Reading the interface of a minibinder against 2-C-methyl-D-erythritol 2,4-cyclodiphosphate synthase

The target is this enzyme from a PVC group bacterium: MYVGIGYDIHRFVKDRKLILGGISFDHHSGLSGHSDADVVLHAIGDAILGAASLGDIGELFPDTDDKWKGISSQILLNKIMELVGEKGLHVNNVDVVFISQEPKISKQKKDMEKRISELLMVEPERVNVKATTNEGMDSIGRSESAAAQAVVTLTNNSKRS

The starting binder has 69 residues: GRLKRLRKKLKRLQKEFVVYKKLAKKALAKREREGYPKMSDEDTEIVARAYIIKNKIMLTKYQIADVLQ

The two are predicted to dock like this:
Amino acid sequence: MYVGIGYDIHRFVKDRKLILGGISFDHHSGLSGHSDADVVLHAIGDAILGAASLGDIGELFPDTDDKWKGISSQILLNKIMELVGEKGLHVNNVDVVFISQEPKISKQKKDMEKRISELLMVEPERVNVKATTNEGMDSIGRSESAAAQAVVTLTNNSKRS
Amino acid sequence: GRLKRLRKKLKRLQKEFVVYKKLAKKALAKREREGYPKMSDEDTEIVARAYIIKNKIMLTKYQIADVLQ
């Protein structure tokens, strides 16, 4: 069994679409970035790459490559899943914390977990999405940014026992 | 049993992939010709679905190989 950790943070920008965990939120601000800036999927992607010893998202999808500009984070995650599958690994479980003052995600938690489970090819019970504020501290606490942290475990596709 | 179910799943995924692979290739080729603009929601879903099916095929093939050992 392999374990990886991922962390990602992006600044809020007014009048931009907010995408978290592959689903759209009705919110006055979205997150900035080259992609759709889905901070939840980026943290998950980095955790998967870490668990597979494949580096990080910035190495695979550099900001300087126009091919990745504006592309959906779920397509980036799909490509990560392709690389991990080629190494004979698959996702076992995922735990994610979304760190932001707003929006509240409790009503969309199950939809996020379902979408993530589809992208990672696991049962929905293998995905947990939770949220916390930053208690009013720093840029997150001032509602200027949002972050996500993810832990992923991978297991071998082939039995080894 | 399990092997029969995995082989049936693989066959279904491979049929579905023929369709989505063609659609995704067309969408990506168009994006490249146009200088990599932001993809529409429709094209994004097509490309994402194609990758999901491809990855499921890969995993299912590993699972079949594991059963046959």

The binder's second helix lies along the target helix running from Q74 to E86 and reaches the target's H90 and M121. Its first helix and connecting loop meet the target around K67 and K69. All structures and binding effects described here are computed predictions, not measurements. Each design makes replacements in the template, meaning the best binder so far.

Design 1 makes P37->W and M58->R, and probably binds about as strongly as the template. In the binder's loop, tryptophan reaches target K69, where proline had no lasting contact. Arginine rests on target G85 and E86 just as methionine did. Binder A48 loses its contacts with target Q74 and N78, so gains and losses may cancel.

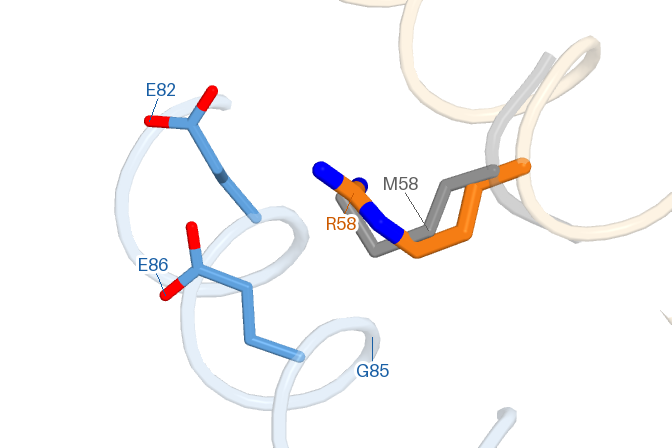
M58->R beside target E82, G85 and E86, with the old side chain gray, the new one orange and target residues blue. Only one of the repeated predictions is pictured each time, with dashes for its possible hydrogen bonds; some don't hold up in repeat predictions, and the text doesn't count them.

Design 2 combines R2->K, R31->V and L59->M, and is predicted to perform worse than the template. Binder position 2 is off the interface either way. Valine cannot make R31's hydrogen bonds to the target backbone at K67 and K69, and methionine at 59 trades leucine's contact with target H90 for M121. Either change could contribute. The starting binder remains the template.

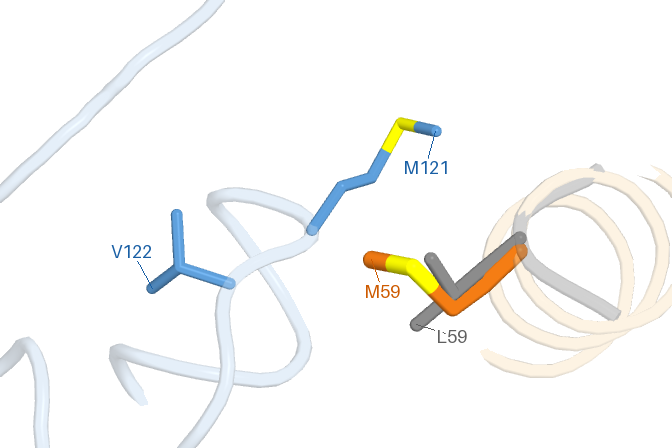
L59->M near target M121 and V122, with the old binder laid onto the new pose.

Design 3 makes M39->Q, a predicted improvement in binding, and becomes the template. This loop methionine only grazes target I75, and glutamine holds no contact, while binder A48 and Y51 lose some of theirs. The contacts don't explain the gain, though a polar side chain may suit a loop position with little to bury against.

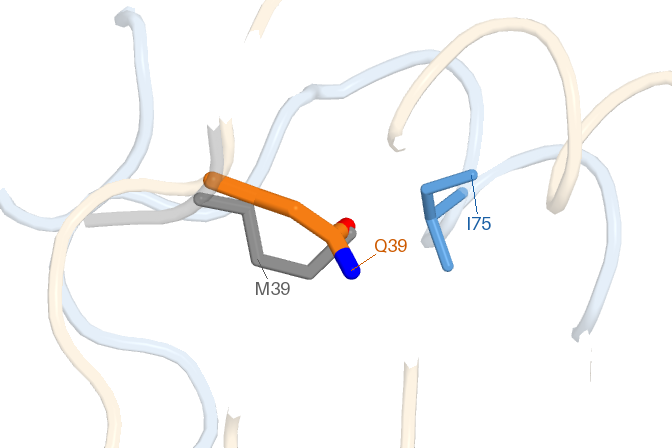
M39->Q near target I75.

Design 4 pairs E45->Q with K54->Q, and its predicted binding trails the template's by a wide margin. In the template, binder E45 forms a salt bridge with target R115, and binder K54 with target E82. Glutamine keeps a similar reach but removes the charge, and the variant has no reliable pose. Charge pairing probably helps position the helix, though the replacements can't be judged separately.

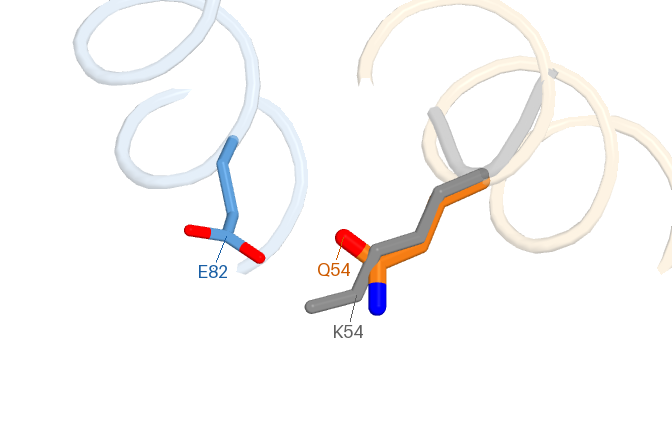
K54->Q near target E82, with the variant laid onto the earlier design's pose.

Design 5 brings P37->W, A48->V and I52->N, which together are predicted to enhance affinity. Tryptophan now lies against target I71 and I75. Alanine at 48 only skims the target, whereas the larger valine sits against Q74 and I75. At 52, a hydrophobic contact with target L119 gives way to a hydrogen bond from asparagine to the backbone of target E118. Fuller packing around I75 and the new polar contact are both plausible causes. All three replacements enter the template.

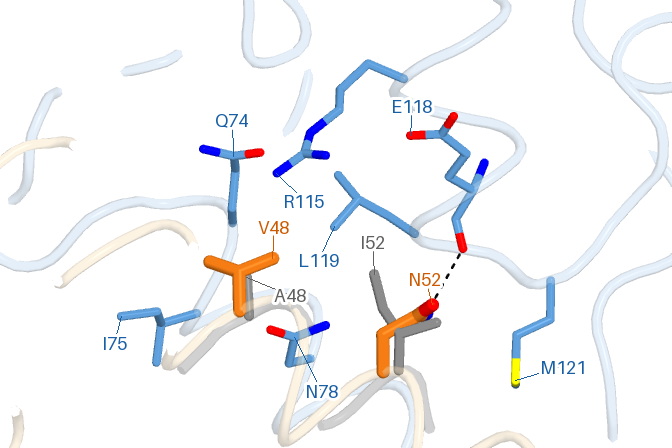
I52->N and A48->V with target Q74, I75, N78, R115, E118 and L119.

Design 6, carrying Y51->L and K56->S, forms a modelled interaction that roughly matches the template's. Leucine keeps tyrosine's contact with target N78, but loses I75 and, lacking a hydroxyl, the hydrogen bond to target K79. Serine hardly reaches target M121, which lysine's long chain rests on. These contacts appear dispensable, and the template stays.

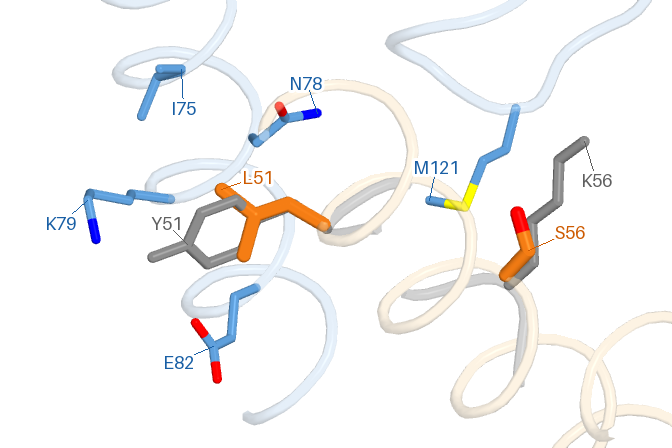
Y51->L and K56->S with target I75, N78, K79, E82 and M121.

Design 7 makes T44->V and N55->T, and probably binds much less strongly. Threonine at 44 brushes target S72 and I75, while valine settles against S72. Binder N55 hydrogen bonds to the backbone of target N78 and fits against M81, E82 and M121. The shorter, branched threonine keeps only M121. Losing that well-fitted asparagine is a likely cause, but position 44 may share the blame.

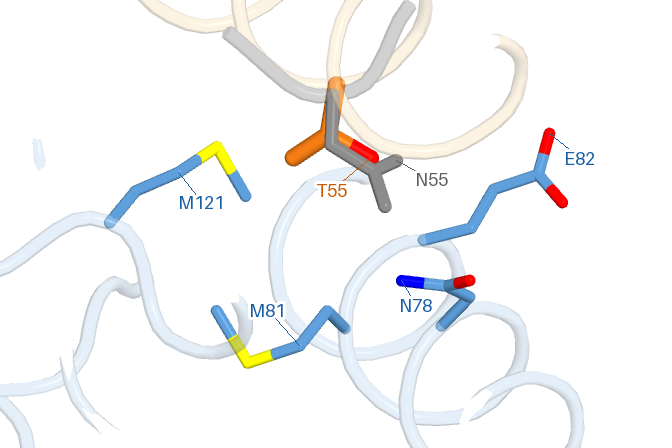
N55->T with target N78, M81, E82 and M121.

Design 8 makes E16->Q and A50->Y, and is expected to perform better than the template. Neither binder position, one in each helix, holds a target contact before or after. At the binder's tail, Q69 gains packing against target R160, while D66 loses a hydrogen bond to the backbone of target K159. The benefit may be indirect, since these contacts offer no clear explanation. This becomes the template.

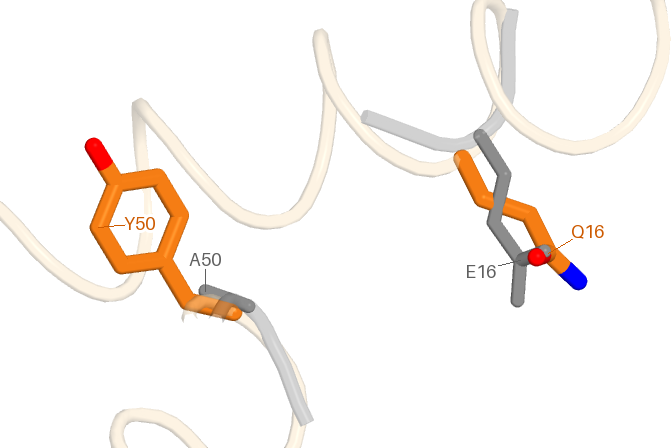
E16->Q and A50->Y, with no target residue close enough to draw.

Design 9 makes M58->R alone, which is neither a gain nor a loss in predicted binding. Arginine keeps methionine's packing on target G85 and E86 and adds a salt bridge with target E82. That glutamate already pairs with binder K54, so another positive partner may add little. The template keeps methionine.

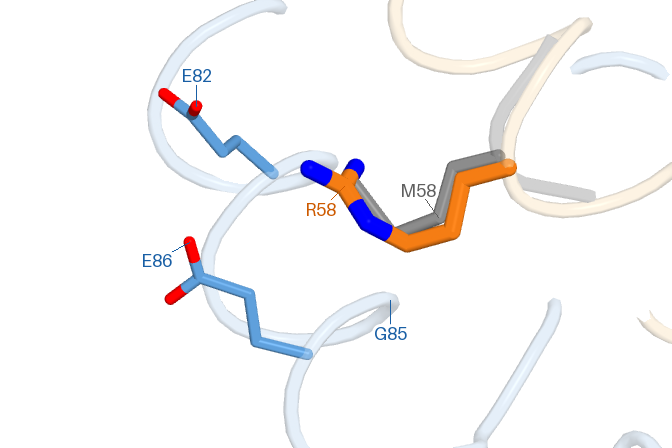
M58->R with target E82, G85 and E86.

Design 10 combines R12->K, R31->H and M58->R, and its computed binding resembles the template's. Binder position 12 stays off the interface. R31 has no lasting contact in this template, so histidine, which just grazes target K67, has little to disrupt. R58 again pairs with target E82 without evident benefit.

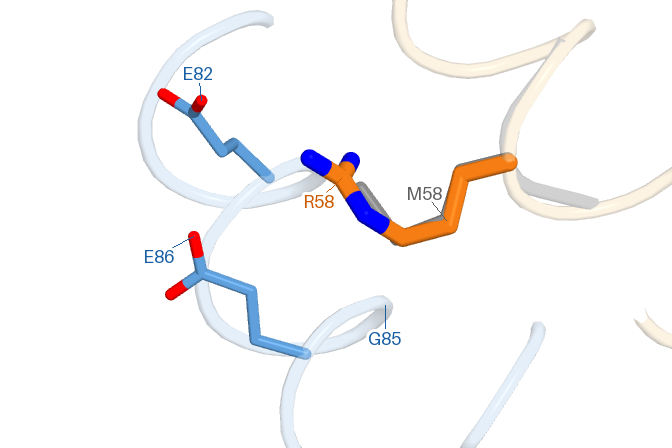
M58->R alongside target E82, G85 and E86.

Design 11 makes R31->H, Y36->F and M58->R, which are predicted to preserve affinity. Histidine now leans on target K67. Like the tyrosine it replaces, phenylalanine at 36 only skims the target's loop near K69, suggesting the hydroxyl does little. R58 forms its salt bridge with target E86 instead, but the template stands.

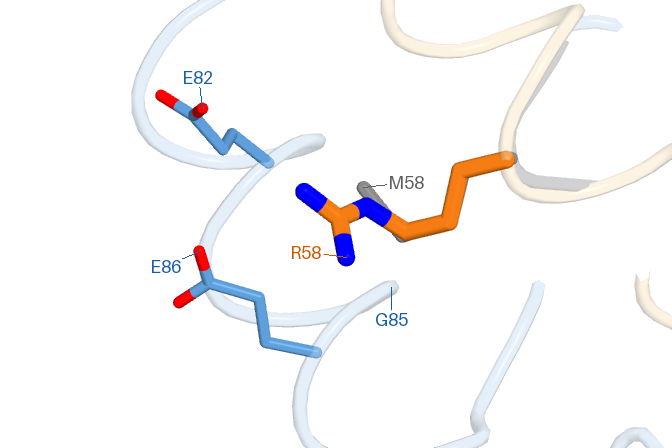
M58->R next to target E82, G85 and E86.

Design 12, carrying V18->K, is predicted to hold the target about as well as the template does. This first-helix position makes no steady contact as valine or lysine, which probably explains why it tolerates a charge. Binder Q69 loses its packing against target R160 at no apparent cost.

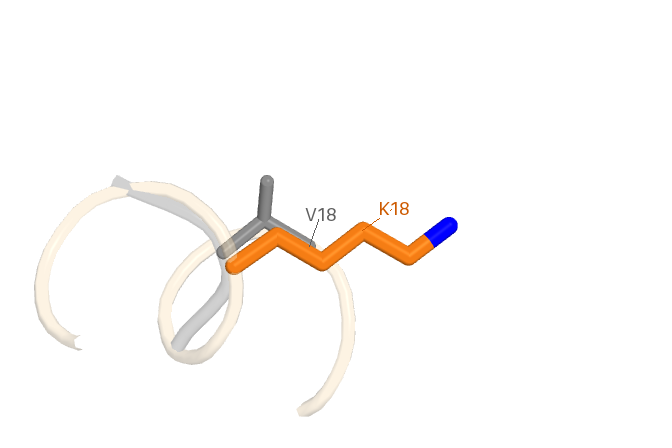
V18->K, with no target residue within drawing range.

Design 13 makes W37->G and probably binds about as strongly as the template. Tryptophan lies across target W68 through I71 and I75, and hydrogen bonds to the backbone of target K67. Glycine keeps only the main-chain hydrogen bond with target K69. Meanwhile, binder R31 regains its bonds to the target backbone at K67 and K69, which may compensate for the missing ring.

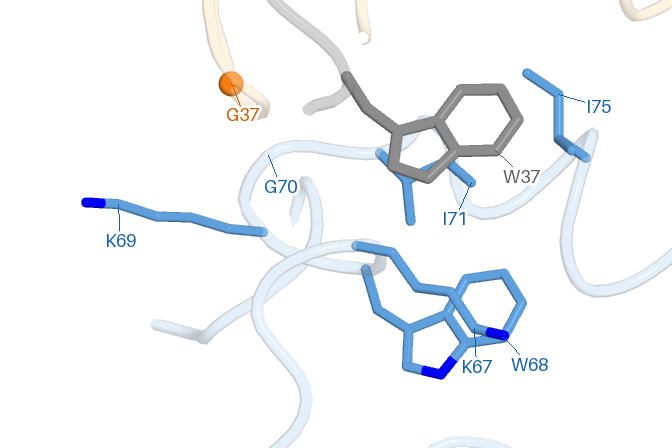
W37->G with target K67, W68, K69, G70, I71 and I75.

Design 14 pairs Y36->W with T44->R, and is predicted to perform far worse than the template. The larger ring at 36 presses against target H34, K69 and G70, and arginine at 44 meets target S72. Binder W37 loses its hydrogen bonds to the target and its contact with W68. Since W37->G is tolerated, that loss alone is an unlikely explanation. The added bulk, or the new charge, may fit poorly here.

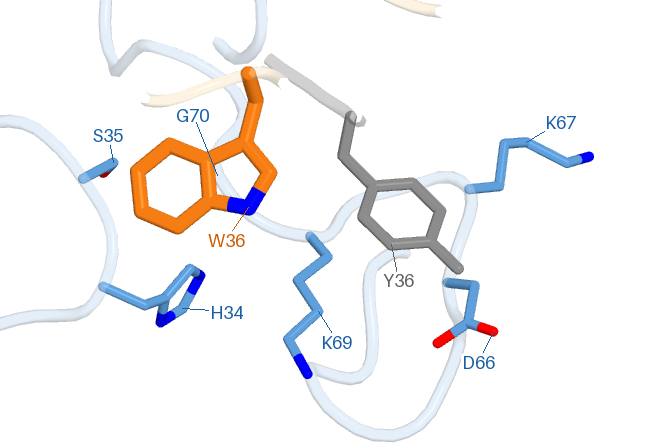
Y36->W with target H34, S35, D66, K67, K69 and G70.

Design 15 makes W37->P, which in terms of predicted binding is neither a step forward nor back. Restoring the original proline removes this position's steady contacts, including the main-chain hydrogen bond. Binder R31 again bonds to the target backbone at K67 and K69, suggesting that R31 and W37 are alternative ways to hold that loop.

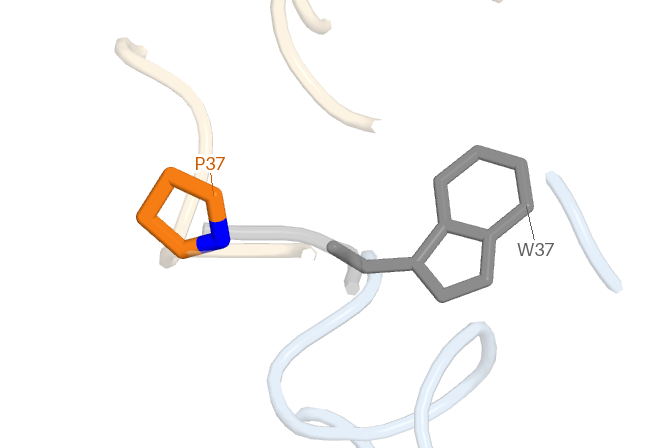
W37->P, with the old binder laid onto the new pose and no target residue close enough to draw.

Design 16 combines W37->P with V48->P, and its predicted binding falls behind the template's. P37 only grazes target K69. P48 still meets target Q74 and I75, but binder D41 loses its salt bridge with target K17. Because W37->P alone is neutral, V48->P is the likely cause: proline lacks the backbone NH that a helix needs and may distort this one.

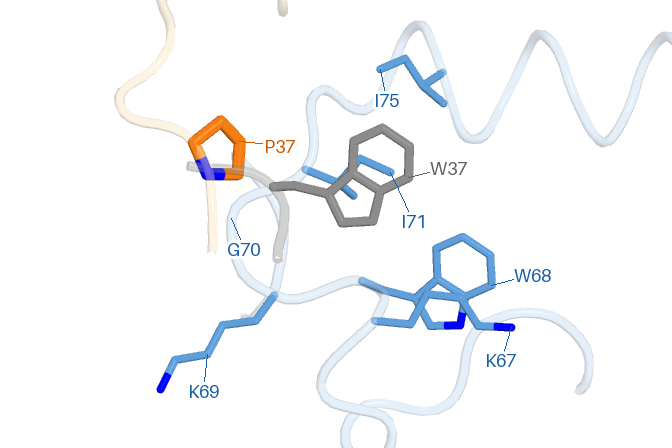
W37->P with target K67, W68, K69, G70, I71 and I75.

Design 17 makes R12->K, M58->R and V67->A, which are predicted to leave affinity about unchanged. Binder positions 12 and 67 stay clear of the target, and arginine at 58 keeps only methionine's contact with target G85. Binder Y36 picks up target G70 and I71 as W37 lets go of K67, W68 and I71, another sign that the loop has several workable arrangements.

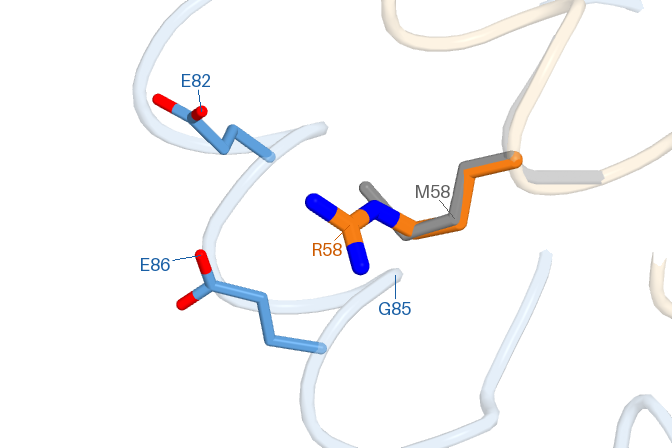
M58->R near target E82, G85 and E86.

The best overall is design 8, which carries E16->Q, P37->W, M39->Q, A48->V, A50->Y and I52->N. It has a confidently modelled interface and is predicted to bind far better than the starting binder: GRLKRLRKKLKRLQKQFVVYKKLAKKALAKREREGYWKQSDEDTEIVVRYYNIKNKIMLTKYQIADVLQ

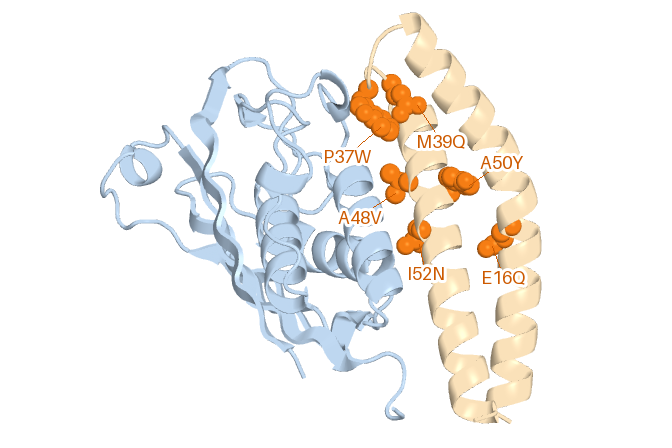
The whole final complex, with the target pale blue, the binder pale orange and side chains that differ from the start as orange spheres.

The predictions favor a binder with an intact second helix that matches the target's charges: an acid at 45 facing target R115 and a base at 54 facing target E82. They favor asparagine at 55, bonding to the backbone of target N78 while fitting against M81 and M121. Valines at 47 and 48 cover target I75, and asparagine at 52 reaches the backbone of target E118. Most of this evidence comes from combined replacements, so individual contributions remain uncertain.

There is more freedom elsewhere. Binder position 37 accepts tryptophan, glycine or proline with R31 present, 58 accepts methionine or arginine, and 51 and 56 tolerate smaller side chains. The predictions argue against neutralizing 45 and 54 together, putting proline at 48, or combining valine at 31 with methionine at 59. Keeping threonine at 44 is prudent, since both designs that replace it fare far worse, although each also changes another interface residue.